# Changing a nanobody's interface with a Bacillota ATP-binding protein

The target is an ATP-binding protein from Bacillota: METVSLVIPSDPKYVTTLRLVTASIARKMGFDIEAVDDLRVCVSEAVNYLFPFNDQIQVKFSEEEDRIVITIIAKAPFDDSKEGRLHRMIMESLLDGVEDREDGLVLSKGL

The starting binder is a 113-residue nanobody: QVQLQESGGGLVQAGGSLRLSCAASGNIDSLYILGWYRQAPGKEREFVAAIFRGGRTLYADSVKGRFTISRDNAKNTVYLQMNSLKPEDTAVYYCASFLDGYWGQGTQVTVSS

Structure prediction before any mutation:
């Protein structure tokens, strides 16, 4: 799969757009409905965590073997607050990988 | 637009129980993951529990074993059964739509010693 990239303003109304793009890509890759819903949740949790720190967020979708890889590029003061840990906990309960980067997050899930 | 209305808060002695309810309305995505945050005076809002439409649940470590989240999809209502309450559970409890990042007005829970 080619890399698909989306840039959204940090505004709640665009979270719905991001979820739709996520669902479309995940379905084309062959994820079932439950996995698609898990991915939509994780993308929403990630951007909700990052909105206070950014004017806009870039999200890249790629495939590694039979895994979707979602790279979120944004300013993230690494925040070990209770809220930051909550978003992390939800994502980790639903994904195979959640990796912190200096400039964002990398999310992954296998077919 | 998602609408969330909490009820069931009140004053209870330590060791007691309360059941919170949240009446929800909205589109299918807004109602997919519902749950609860809480905020005590002078503290950050913290996650309490969440429930997926399919029945999967998540709990904060501080409430596991004491709180039970459930939902009635026919009524679009979410419940939080809170048992073995401690003074540390005193907070405003907010019903939330996790996919949209919305929450209601909150209901006060006060646990006295």

The site is helical, with a hydrophobic patch (V41, L86, M89, I90, L94) and charged residues including R19, R40, D37 and D38. Numbering runs sequentially along each chain, without an antibody scheme.

All structures and effects on binding here are computed by a model, not measured. Each candidate is built on and compared with the template, the best design so far.

## Y32→F and L58→R

Problem: What happens when binder Y32 loses its hydroxyl and L58 becomes arginine?

Solution: Predicted binding is about the same, so the template stays. In CDR1, F32 still rests against target D37 and V41. In CDR2, R58 trades packing against target I90 for contact with S93, including a backbone hydrogen bond, perhaps an even exchange.

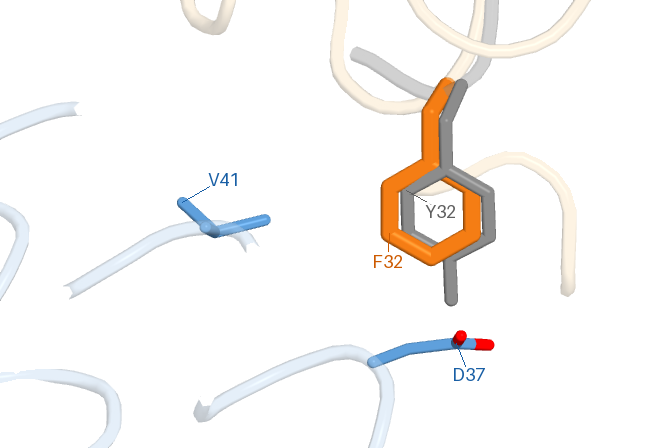
Y32→F beside target D37 and V41, with the old side chain gray, the new one orange and target residues blue. Here and below, any dashes link polar atoms that lie close in one sampled model; some don't hold up in repeat predictions, and the text doesn't count them.

## Y59→F and G101→K

Problem: What do Y59→F in CDR2 and G101→K in CDR3 do?

Solution: They are predicted to improve binding, and both enter the template. Neither original residue has a steady contact; F59 now grazes target M89, and K101 brushes target E45 and E83, whose negative charges may suit it. Binder Y32 and R56 also gain hydrogen bonds to the target's backbone at D38 and S93, respectively.

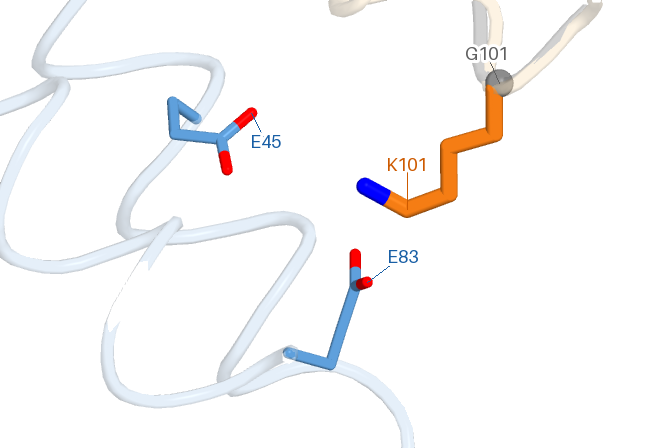
G101→K near target E45 and E83, with the old binder overlaid on the new pose.

## L58→I and L99→F

Problem: Can these two binder leucines take other hydrophobic shapes?

Solution: The pair is predicted to impair binding. I58 leaves target I90 and S93 for M89, while F99 in CDR3 leaves target V41 for R19 and S44. Leucine may fit the hydrophobic patch better.

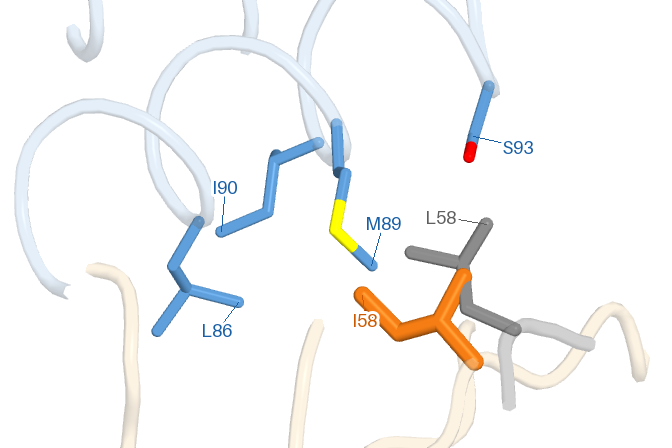
L58→I beside target L86, M89, I90 and S93.

## Y32→F and K101→E

Problem: What if Y32→F accompanies a charge reversal at binder position 101?

Solution: Impaired binding is predicted. F32 loses tyrosine's hydrogen bonds to target D38 and its packing against V41, only grazing D37. E101 leaves target E45 and E83 to skim N48, plausibly repelled by those acids.

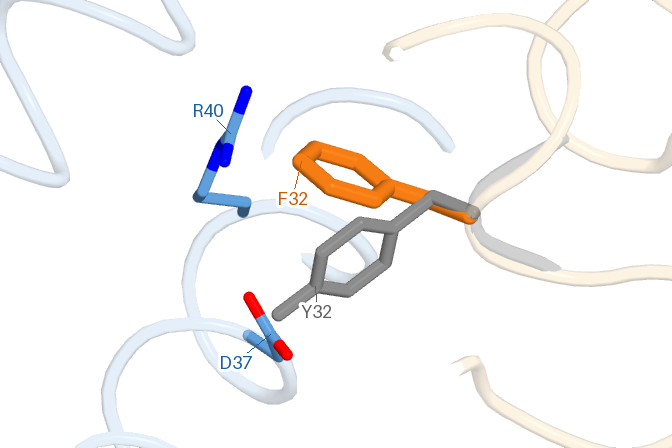
Y32→F near target D37 and R40, with the old binder overlaid on the new pose.

## I33→L and F98→I

Problem: How do I33→L in CDR1 and F98→I in CDR3 fare?

Solution: Together they are predicted to improve binding, and both are kept. L33 settles against target I90, which isoleucine only brushed. I98 gives up firm contact with target L86, lightly touching it and I90. A better fit around I90 may explain the gain, though neither change is tested alone.

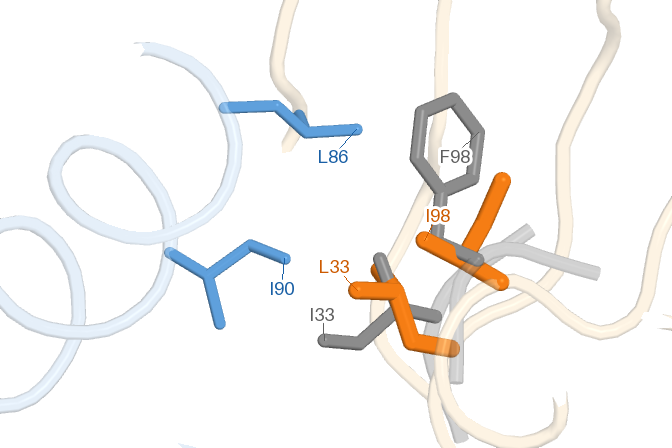
F98→I and I33→L beside target L86 and I90.

## I98→L and L99→V

Problem: What follows from reshaping CDR3 with I98→L and L99→V?

Solution: This is predicted to impair binding. Both positions make only glancing contacts before and after, which explains little. The cost may lie elsewhere: binder F52 loses its packing against target I90, and K101 its salt bridge to target E83, although R56 gains one to target E34.

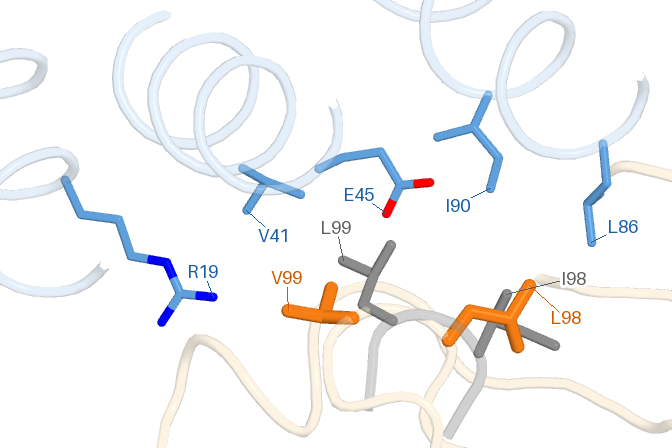
L99→V and I98→L among target R19, V41, E45, L86 and I90.

## F52→L and F59→Y

Problem: What if CDR2 takes leucine at 52 and returns to tyrosine at 59?

Solution: The changes are predicted to impair binding severely. L52 keeps target L94 but loses I90, while Y59 grazes target M89 as before. Binder Y32 also shifts from target V41 toward R40, dropping a hydrogen bond to D38. The smaller residue at 52 may leave the patch underfilled.

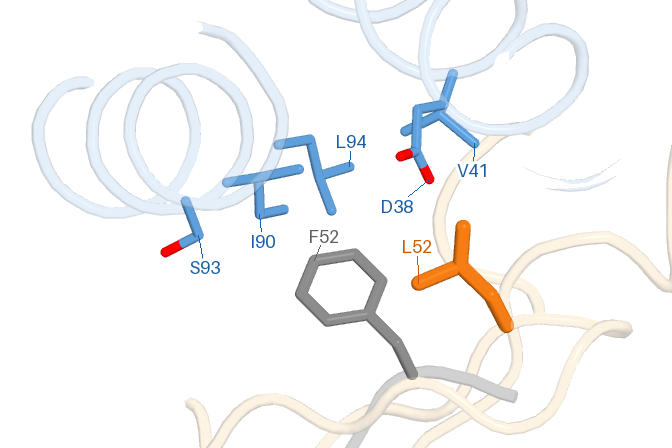
F52→L among target D38, V41, I90, S93 and L94.

## Y32→R and F52→W

Problem: How does the binder respond to arginine at 32 and a larger ring at 52?

Solution: Predicted binding hardly moves. R32 replaces tyrosine's packing and hydrogen bonds with a salt bridge to target D38. W52 keeps target I90 and L94 and adds a hydrogen bond to S93. Lost salt bridges from binder D29 and R53 may offset these gains.

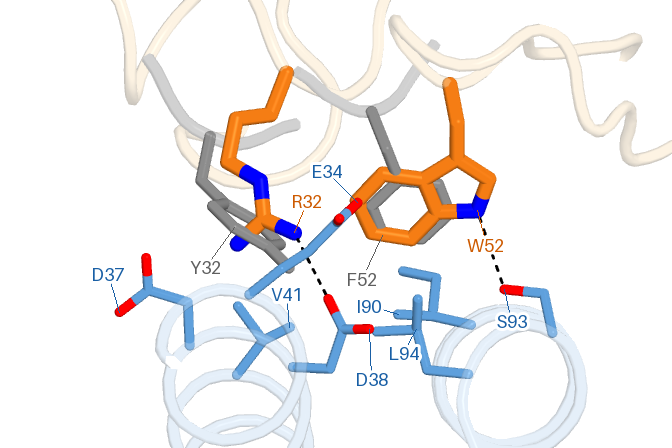
Y32→R and F52→W near target D38, I90, S93 and L94.

## Y32→F and F52→H

Problem: What comes of pairing Y32→F with a polar ring at binder position 52?

Solution: Binding is predicted to stay much the same. F32 loses its hydrogen bonds to target D38 but adds packing against L94. H52 keeps target L94 and exchanges I90 for a hydrogen bond to S93. Both positions seem to accept some trading of polar and hydrophobic contacts.

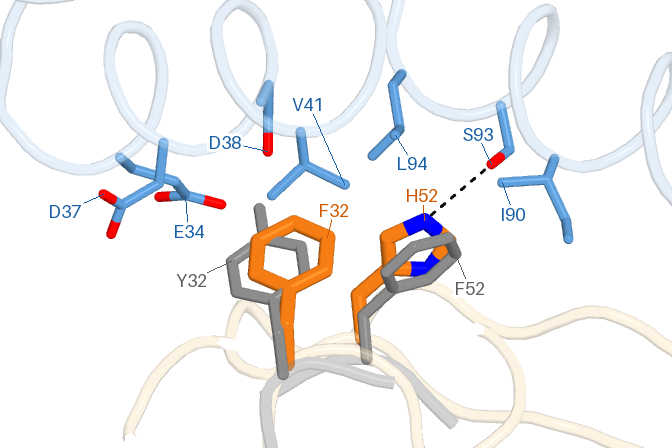
Y32→F and F52→H near target D37, D38, V41, S93 and L94.

## Y32→F and L33→E

Problem: And if Y32→F comes with a glutamate next door at 33?

Solution: The prediction is greatly impaired binding. E33 loses target I90 and finds no steady partner, F32 retains only target V41, and binder D29 loses its salt bridges. Since F32 is sometimes tolerated, a charge beside the hydrophobic patch is the likelier cause.

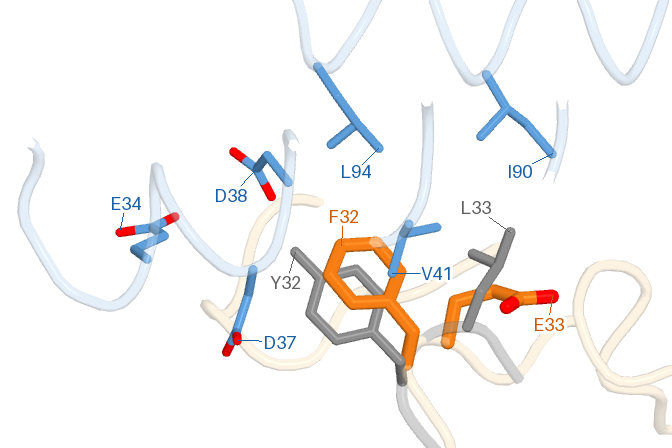
Y32→F and L33→E near target D37, D38, V41 and I90.

## R53→N and L58→E

Problem: What happens when R53→N and L58→E make CDR2 more negative?

Solution: This candidate is predicted to impair binding sharply. In the template, R53 forms a salt bridge with target D37, and L58 lies against target M89 and I90. Both roles are probably disrupted, but the candidate cannot be placed reliably, so its contacts are unknown.

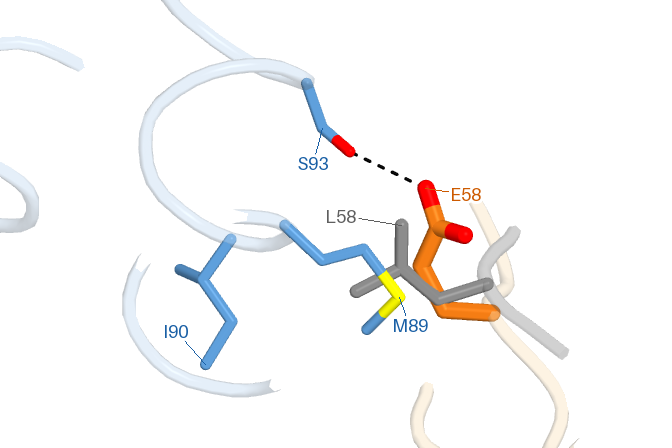
L58→E with target M89, I90 and S93.

## R56→K and F59→Q

Problem: How do lysine at 56 and glutamine at 59 affect CDR2?

Solution: They leave predicted binding roughly level. K56 preserves the hydrogen bond to the backbone of target S93, though not the packing. Q59 gives up only a faint contact with target M89, apparently a small sacrifice.

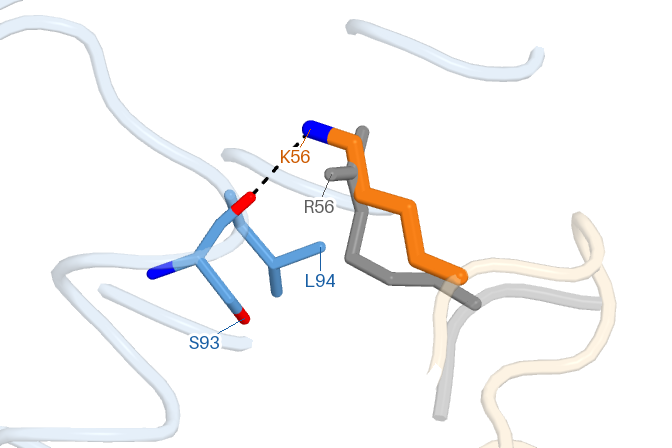
R56→K beside target S93 and L94.

## D29→E and R56→Q

Problem: What if the acid at 29 in CDR1 lengthens while R56 becomes glutamine?

Solution: No clear change in binding is predicted. E29 keeps the salt bridge to target R19 but loses R40. Q56 drops its hydrogen bond, merely skimming target S93 and L94. New packing of binder L99 against target E45 may compensate.

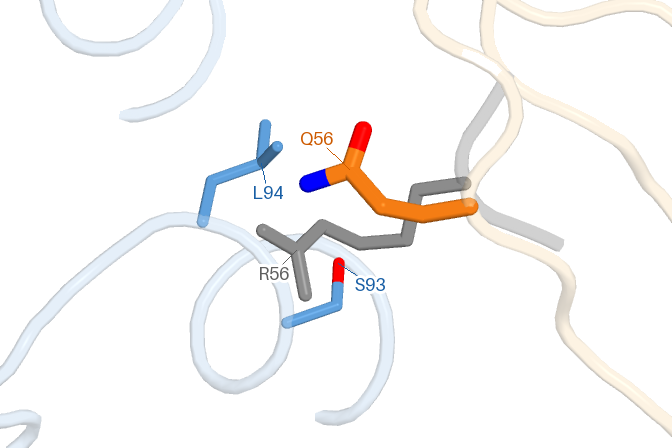
R56→Q beside target S93 and L94.

## D29→E and G54→S

Problem: How does D29→E fare alongside G54→S in CDR2?

Solution: This pairing is predicted to improve binding and becomes the template. E29 holds both salt bridges, to target R19 and R40, and S54 brushes target E34, where glycine had no steady contact. Binder L99 again gains packing against target E45. Glutamate's longer reach may help, but the credit cannot be split between the changes.

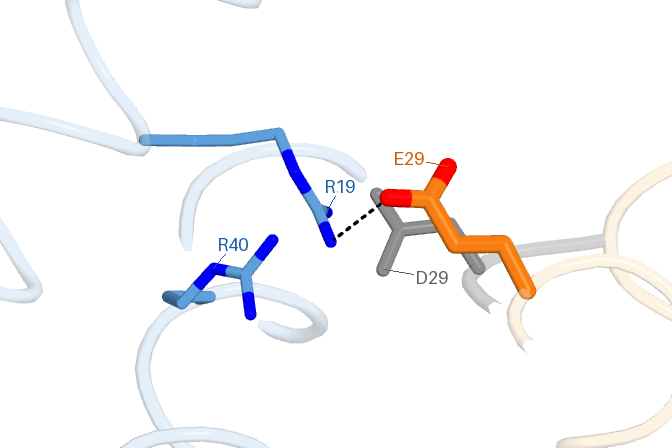
D29→E beside target R19 and R40.

## R56→L and L99→H

Problem: What if binder position 56 turns hydrophobic and 99 turns polar?

Solution: Binding is predicted to be strongly impaired. L56 still touches target S93 but loses L94 and the salt bridge to D38. H99 replaces packing against target V41 and E45 with a hydrogen bond to E45, seemingly too little in return.

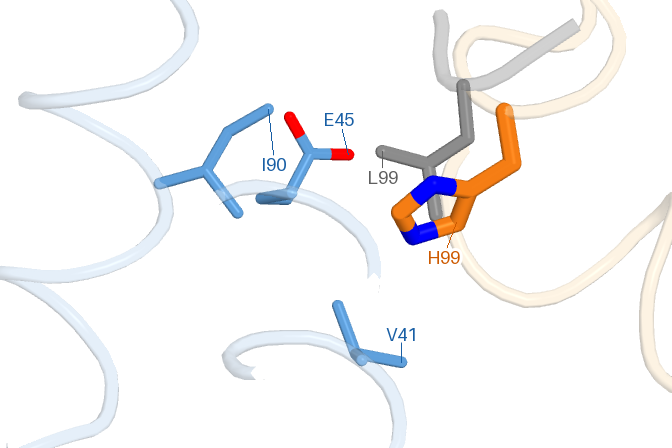
L99→H near target V41, E45 and I90.

## E29→Y and F52→Y

Problem: What do tyrosines at binder positions 29 and 52 bring?

Solution: They are predicted to impair binding. Y29 replaces both salt bridges with faint contacts. Y52 keeps target L94 and hydrogen-bonds to S93 and the I90 backbone, but neither it nor binder L58 still packs against I90. The new bonds apparently fail to cover the losses.

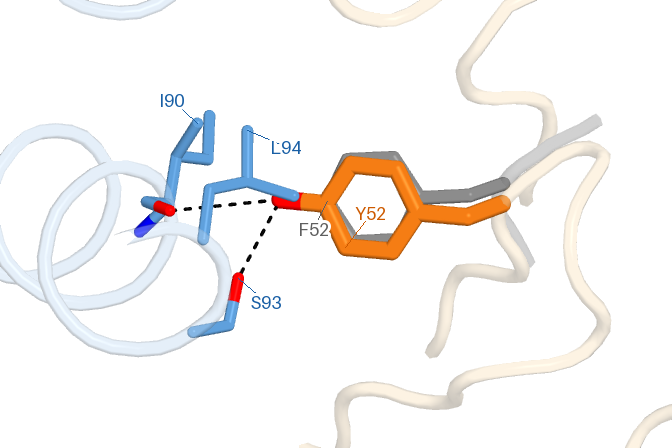
F52→Y beside target I90, S93 and L94.

## E29→R and F52→V

Problem: What results from arginine at binder position 29 and valine at 52?

Solution: The two are predicted to impair binding heavily. R29 finds target E45 but forfeits both earlier salt bridges and sits near the similarly charged R19. V52 loses target I90 and only grazes D38 and L94. Repulsion and lost packing probably both contribute.

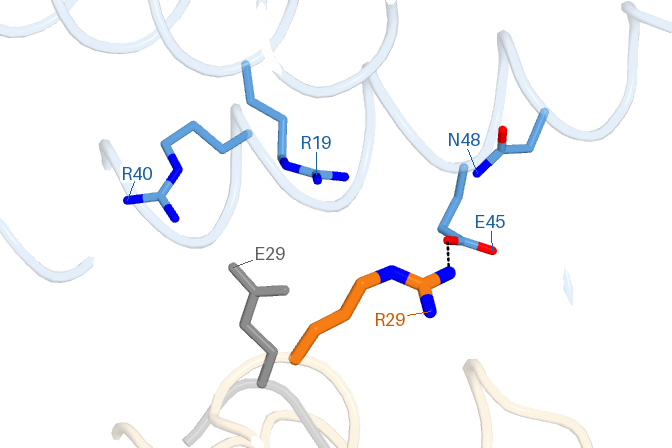
E29→R among target R19, R40, E45 and N48.

## The resulting design

The best design carries D29→E, I33→L, G54→S, Y59→F, F98→I and G101→K: QVQLQESGGGLVQAGGSLRLSCAASGNIESLYLLGWYRQAPGKEREFVAAIFRSGRTLFADSVKGRFTISRDNAKNTVYLQMNSLKPEDTAVYYCASILDKYWGQGTQVTVSS

Together, these changes are predicted to improve binding greatly over the start, with moderate confidence in the modelled interface.

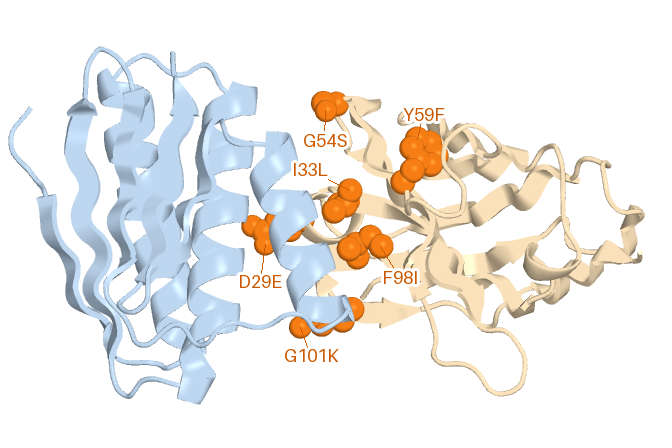
The final complex, with the target pale blue, the binder pale orange and changed side chains as orange spheres.

## What this target wants

The predictions favor a hydrophobic center. Binder L33, F52 and L58 surround target I90, framework Y37 and F47 cover target L86, and Y32 and L99 lie against target V41. Position 52 appears to prefer an aromatic ring, though a ring alone is no guarantee.

Around that center, they favor complementary charges: an acid at binder position 29 for target R19 and R40, and positive residues at 53, 56 and 101 for target D37, D38 and E83. Positions 32, 56 and 59 allow some variation.

The predictions argue against acids at binder positions 33, 58 and 101, smaller aliphatic residues at 52, losing the acid at 29, and replacing L99. Because every change comes with a partner, these preferences remain inferences.